# Nanobody substitutions against UPF0250 protein E2O54_03995

A leucine at the very end of the target sequence lay against side chains from all three binding loops (CDRs) of the starting nanobody. The target was UPF0250 protein E2O54_03995 from a Gammaproteobacteria bacterium, and the site spanned its strands, a helix and its N-terminal loop.

Target sequence: MSDQQSPRIEFPCDYPIKIVGENRADFITKVVEVTRRHAPEVTLAQVRVRNSREGNYASVTITIRATGEAQLKRLHADLQTYAAVRLVL

Starting nanobody (VHH): QVQLQESGGGLVQPGGSLRLSCIASGRTSSIIFMGWFRQVPGKERTFVSGILLLLGIIYYVNSVKGRFTISRDRAKNTVYLQMNSLKPEDTAVYYCAADGPRDRKFYWGQGTQVTVSS

Structure prediction before any mutation:
Amino acid sequence: MSDQQSPRIEFPCDYPIKIVGENRADFITKVVEVTRRHAPEVTLAQVRVRNSREGNYASVTITIRATGEAQLKRLHADLQTYAAVRLVL
Amino acid sequence: QVQLQESGGGLVQPGGSLRLSCIASGRTSSIIFMGWFRQVPGKERTFVSGILLLLGIIYYVNSVKGRFTISRDRAKNTVYLQMNSLKPEDTAVYYCAADGPRDRKFYWGQGTQVTVSS
Repeated sequence: MSDQQSPRIEFPCDYPIKIVGENRADFITKVVEVTRRHAPEVTLAQVRVRNSREGNYASVTITIRATGEAQLKRLHADLQTYAAVRLVL
Repeated sequence: QVQLQESGGGLVQPGGSLRLSCIASGRTSSIIFMGWFRQVPGKERTFVSGILLLLGIIYYVNSVKGRFTISRDRAKNTVYLQMNSLKPEDTAVYYCAADGPRDRKFYWGQGTQVTVSS
């Protein structure tokens, strides 16, 4: 057995990237803007938003057409430059 | 379906250390994230640390940076949280969490209590 535990994703695929961050007025707009730089096909139809129970955090899920790990790595890095972003999955 | 089993919690004095473990079983090949959240009674779960397994990216909340270290054992589908220099503020139930791109919600373990008290 040569490969026991690595995730396997075949590209291209629909990938629901999850961004958790501070619930600021501009959070959703900024996250969508950054995501469109790397996945220009994204519209608001691909965006789902959930707020935390206490309203301090928001979780944004954006389904993108993921083309490979390089695209995902660049998107993760770009999103992390925004101070309100806490976690990108 | 994914099942998560935590272990390693307990009672320690301030300044002490604990190592939490989380073993994933079931359909683990779809998991892209494993990590730890914690919960104080009456409050929502808050993020502590995690690994995005797909890309090898590690996250820490600021309050634990330099004190906690997350790691993984790929062969055993296990994630560890080494917790050093523990403070009373770290007292919480610690939950393992896992996520994958086709799943619409996190999978959660049962939780393990960590209590830091003199």

All structures and binding outcomes here were computed, and none was measured. Numbering runs sequentially along each chain, without an antibody scheme. Each step began from the best design so far, called the parent.

## Step 1: P101L

P101L moved predicted binding upward. In CDR3, Pro101 had only grazed target Pro16, whereas leucine packed against target Ile9, Tyr15 and Pro16. Covering this nonpolar patch probably outweighed the contacts lost by binder Glu44 and Tyr59. The variant became the parent.

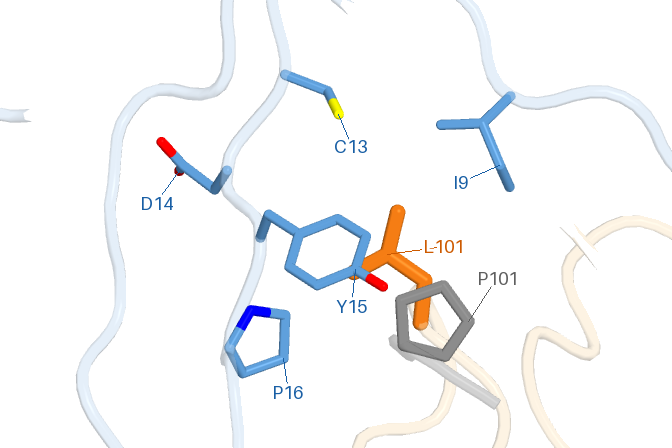
P101L, with the old side chain gray, the new one orange, and target residues including Ile9, Tyr15 and Pro16 blue. Here and below, any dashes link polar atoms that lie close in one sampled model; the description keeps to bonds found in a majority of the models.

## Step 2: R102H

Predicted affinity after R102H was essentially unchanged. Neither residue made a lasting target contact from this CDR3 position, which may explain why the charge was dispensable. Binder Ser29 gained a backbone hydrogen bond with target Arg8, but the parent was kept.

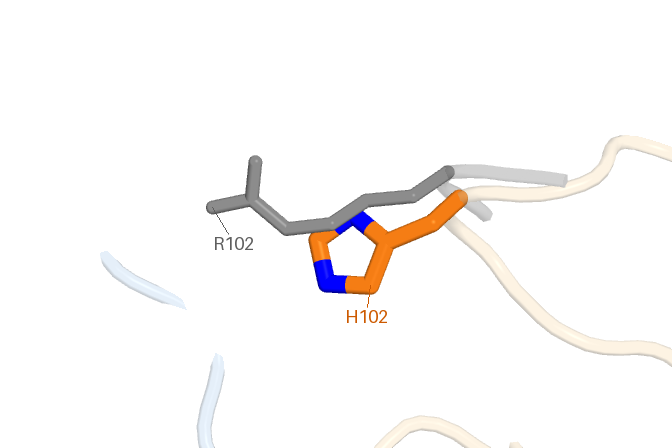
R102H, with no target residue near enough to draw.

## Step 3: F33Y+L54H+L55F+R104L

F33Y+L54H+L55F+R104L, compared with the parent, was predicted to reduce affinity sharply. Binder Phe33 had rested on target Leu89, Leu54 on target Ile9 and Glu69, and Leu55 on the helix. Binder Arg104 had touched target Pro16, near the like charge of Arg48.

The variant could not be placed reliably. Bulkier or more polar groups may have spoiled the packing, but no single substitution could be blamed, and none was kept.

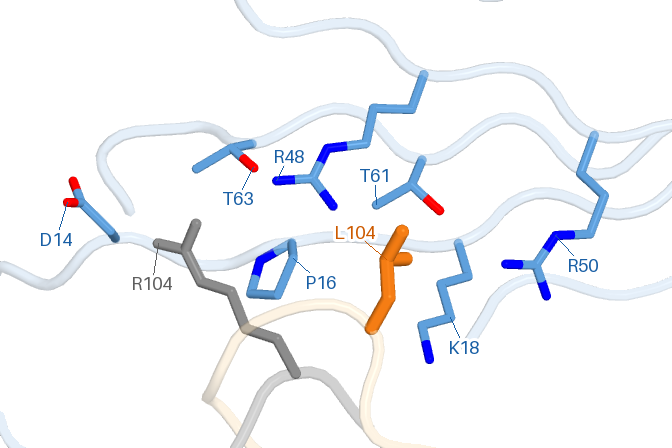
R104L, laid onto the parent's pose, near target Pro16, Lys18, Arg48 and Arg50.

## Step 4: T28W+D99Q+L101V

Relative to the parent, T28W+D99Q+L101V seemed to leave modelled complex formation unaffected. Binder position 28 stayed out of contact, Gln99 gave up the salt bridge to target Lys18, and Val101 held target Ile9 and Tyr15 but not Pro16. New contacts from binder Ser30, Ile32 and Glu44 may have compensated. The parent stayed.

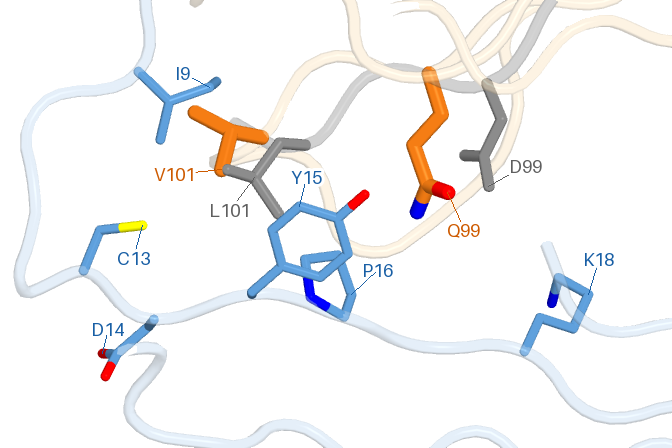
L101V and D99Q beside target Ile9, Tyr15, Pro16 and Lys18.

## Step 5: I31L+I32M+I57K

I31L+I32M+I57K sent predicted binding steeply downward. In CDR1, Ile31 and Ile32 had only brushed the target, while Ile57 in CDR2 had packed on target His76. No dependable pose emerged. A charge at that packing site was a plausible cause, though not an isolated one, and the set was dropped.

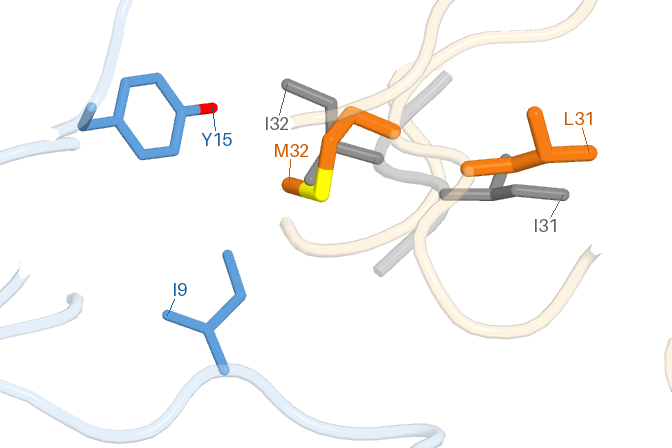
I32M and I31L near target Ile9 and Tyr15.

## Step 6: Y59W

Computed affinity after Y59W was reduced. The binder's framework Tyr59 had hydrogen-bonded to target His76, Gln80 and the Val88 backbone. Tryptophan kept the backbone bond and packed on target Gln80, Arg86, Leu87 and Val88, but lost the other bonds. Broader packing apparently could not replace tyrosine's polar contacts, so Tyr59 remained.

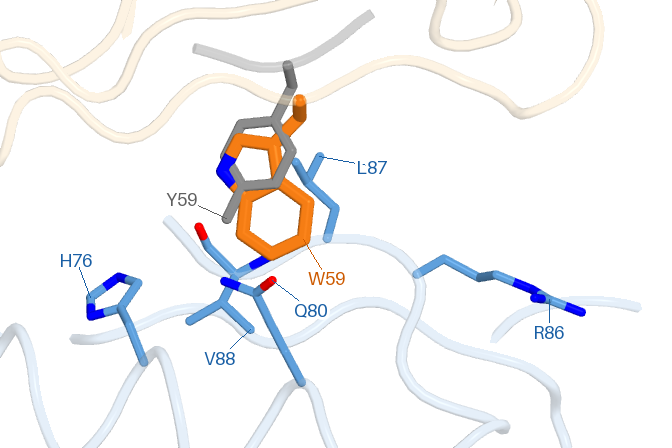
Y59W among target His76, Gln80, Arg86, Leu87 and Val88.

## Step 7: L54F

L54F was predicted to preserve roughly the parent's affinity. In CDR2, Leu54 had touched target Ile9 and Glu69, and the larger ring also reached Pro7 and Phe11. The contacts did not explain why this extra packing brought no gain. Leucine was retained.

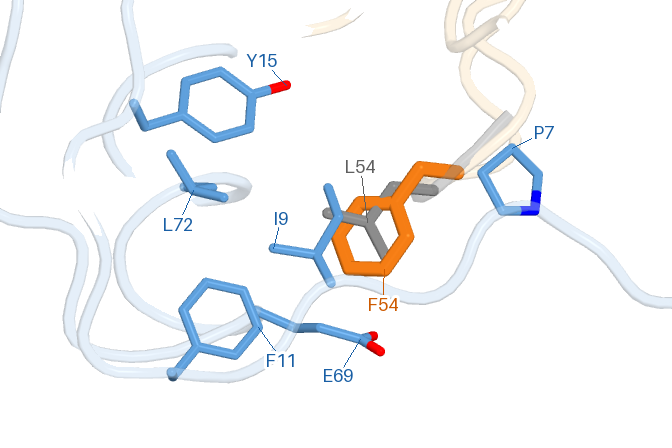
L54F beside target Pro7, Ile9, Phe11 and Glu69.

## Step 8: I57S

Relative to the parent, I57S appeared to disfavor complex formation in the model. Binder Ile57 had lain against target His76, and the serine variant had no trustworthy pose. Together with the lysine in step 5, this suggested that the histidine ring needed a nonpolar partner here. Ile57 stayed.

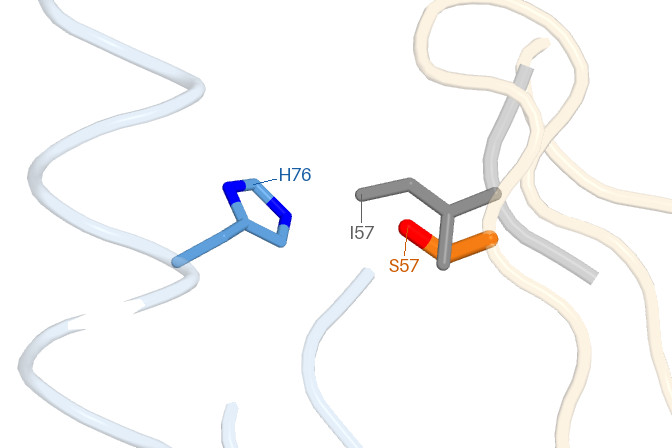
I57S next to target His76.

## Step 9: L55T

With L55T, predicted binding fell a long way. Binder Leu55 had packed on Glu69, Leu72 and Lys73 of the target helix, and the variant could not be positioned with confidence. Threonine, shorter and polar, probably could not cover Leu72 and the carbon stems of its charged neighbors. The parent was kept.

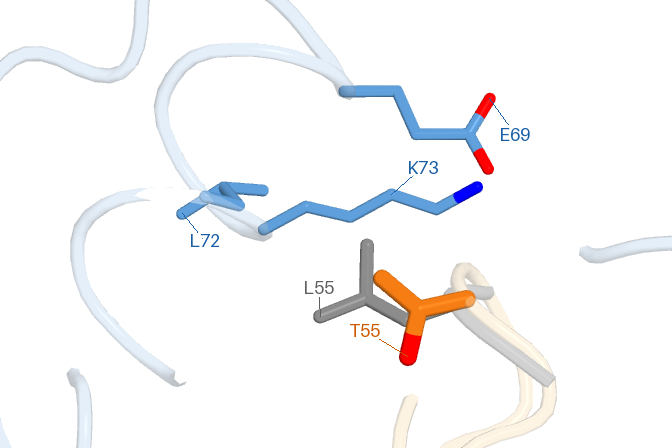
L55T facing target Glu69, Leu72 and Lys73.

## Step 10: F106W

Expected affinity after F106W was improved. Both rings packed on target Leu89 from CDR3, and the larger indole may have covered it more fully. Elsewhere, binder Tyr59 gained packing on target His76, although binder Arg104 approached the like charge of target Lys18. Trp106 was carried forward.

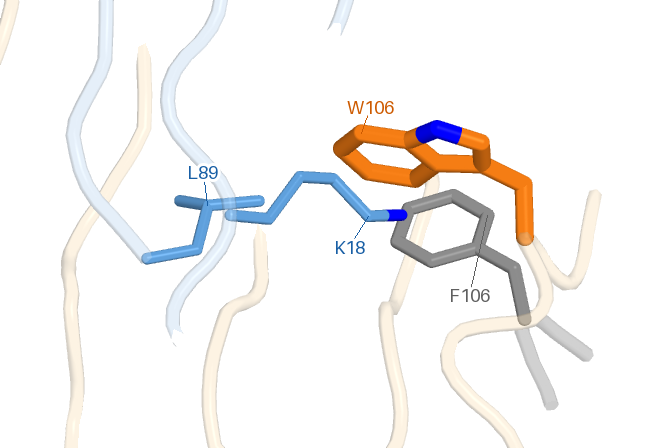
F106W beside target Lys18 and Leu89.

## Step 11: I32N+R102H+K105D

I32N+R102H+K105D, compared with the parent, was predicted to enhance affinity. Where binder Ile32 had made glancing contacts, asparagine packed on target Pro7 and hydrogen-bonded to Tyr15. Binder His102 picked up target Pro16 as binder Arg104 released it, and position 105 remained out of contact.

R102H alone had been neutral in an earlier parent, so the gain probably depended on its companions or the new background. All three were kept.

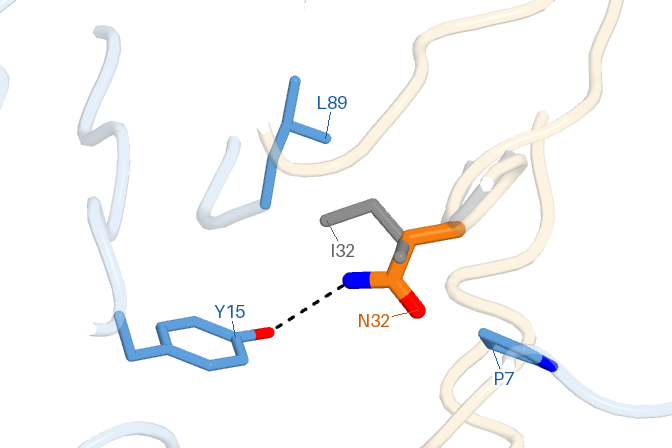
I32N near target Pro7, Tyr15 and Leu89.

## Step 12: N32I+Y59L+L101Y

Relative to the parent, N32I+Y59L+L101Y seemed to disfavor modelled complex formation. Binder Ile32 could not keep the hydrogen bond to target Tyr15, and Leu59 lost those to target Gln80 and Val88. Binder Tyr101 retained only Ile9 of the target's nonpolar patch. Any of these losses could have mattered, and the parent stood.

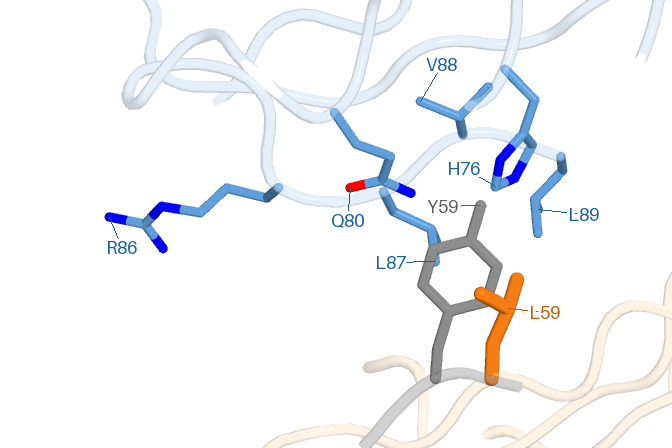
Y59L among target His76, Gln80, Leu87 and Val88.

## Step 13: S29G+I31E+L52V+L101I

For S29G+I31E+L52V+L101I, the predicted direction of binding was downward. Binder Gly29 lost the backbone bond to target Arg8, while position 31 still only skimmed target Pro7. Binder Val52 kept target Leu89 but not His76, and binder Ile101 let go of target Pro16. Thinner packing may have outweighed new contacts from binder Arg104. The set was discarded.

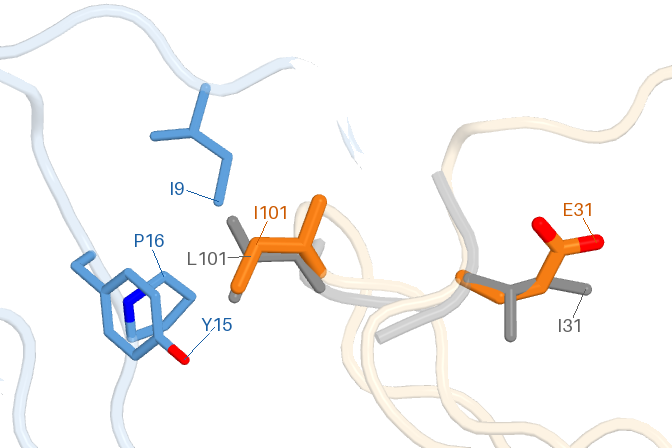
L101I and I31E with target Ile9, Tyr15 and Pro16.

## Step 14: L54I

Modelled affinity after L54I was reduced. Isoleucine kept target Ile9 but lost Glu69, and binder Leu101 also slipped off Ile9. Since phenylalanine had been tolerated here, branching close to the backbone seemed a likelier problem than size. Leu54 remained.

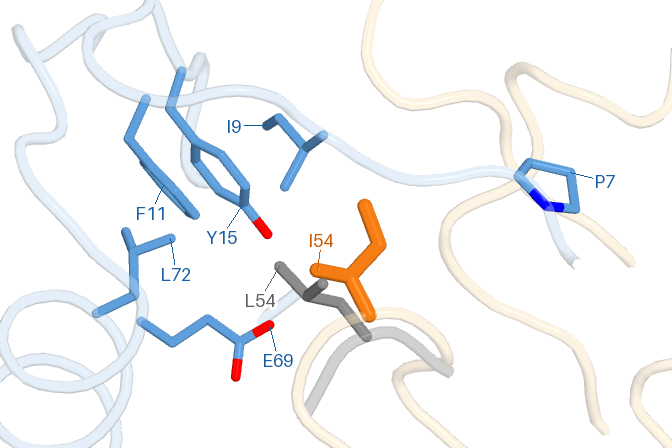
L54I beside target Pro7, Ile9, Tyr15 and Glu69.

## Step 15: M34L+G100F+D103E+R104D

M34L+G100F+D103E+R104D was predicted to enhance affinity over the parent. Binder Arg104 had held no stable contact in that parent, whereas Asp104 formed a salt bridge with target Arg48 and a backbone hydrogen bond to Arg50. The backbone of binder Glu103 gained a bond to target Lys18, and that of position 100 kept one. Binder position 34 stayed off the interface.

Charge reversal plausibly suited these basic strands, though it was not tested alone. All four were carried forward, despite lost contacts from binder Asn32 to target Tyr15 and binder Leu101 to target Ile9.

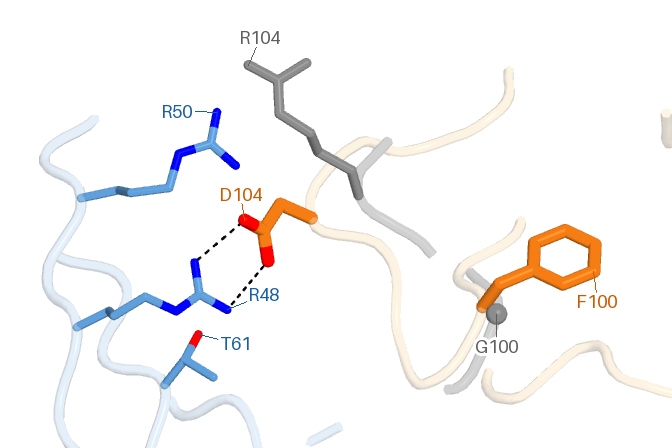
R104D and G100F with target Arg48, Arg50 and Thr61.

## Step 16: I31Y+D99I+L101Y

Relative to the parent, I31Y+D99I+L101Y seemed to disfavor computed complex formation. Binder position 31 stayed peripheral, and Tyr101 added contacts with target Ile9 and Lys18. Binder Ile99, however, replaced the salt bridge to Lys18 with simple packing, and binder Phe100 lost its bond there. Glutamine at 99 had been tolerated in step 4, so a nonpolar group against the lysine may have cost more than the missing charge. The parent was retained.

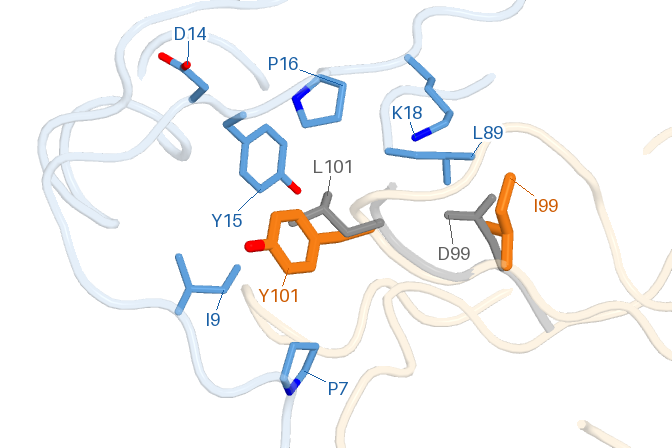
L101Y and D99I near target Ile9, Tyr15, Pro16 and Lys18.

## The resulting design

The best design came from step 15 and carried I32N+M34L+G100F+P101L+R102H+D103E+R104D+K105D+F106W. It was predicted to bind far better than the start, with a confidently modelled interface.

Final sequence: QVQLQESGGGLVQPGGSLRLSCIASGRTSSINFLGWFRQVPGKERTFVSGILLLLGIIYYVNSVKGRFTISRDRAKNTVYLQMNSLKPEDTAVYYCAADFLHEDDWYWGQGTQVTVSS

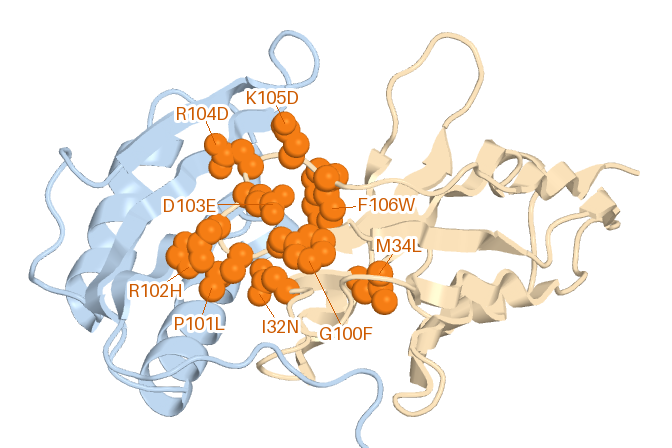
The whole final complex, with the target pale blue, the binder pale orange, and side chains differing from the start as orange spheres.

## What the target wanted from a binder

The predictions favored a nonpolar CDR2, with Leu52, Leu55 and Ile57 against the target helix and leucine or phenylalanine at 54 beside target Ile9. They favored aromatic cover of target Leu89 by binder Phe33 and Trp106, tyrosine at 59 for hydrogen bonds to target Gln80 and Val88, and leucine at 101 over target Tyr15 and Pro16.

They also favored an acidic CDR3, in which Asp99, Asp104 and Asp105 finally paired with target Lys18, Arg48 and Arg50, respectively, although that evidence came only from combined substitutions. The clearest things to avoid in the binder were small polar residues at 55 or 57, isoleucine at 54 and tryptophan at 59.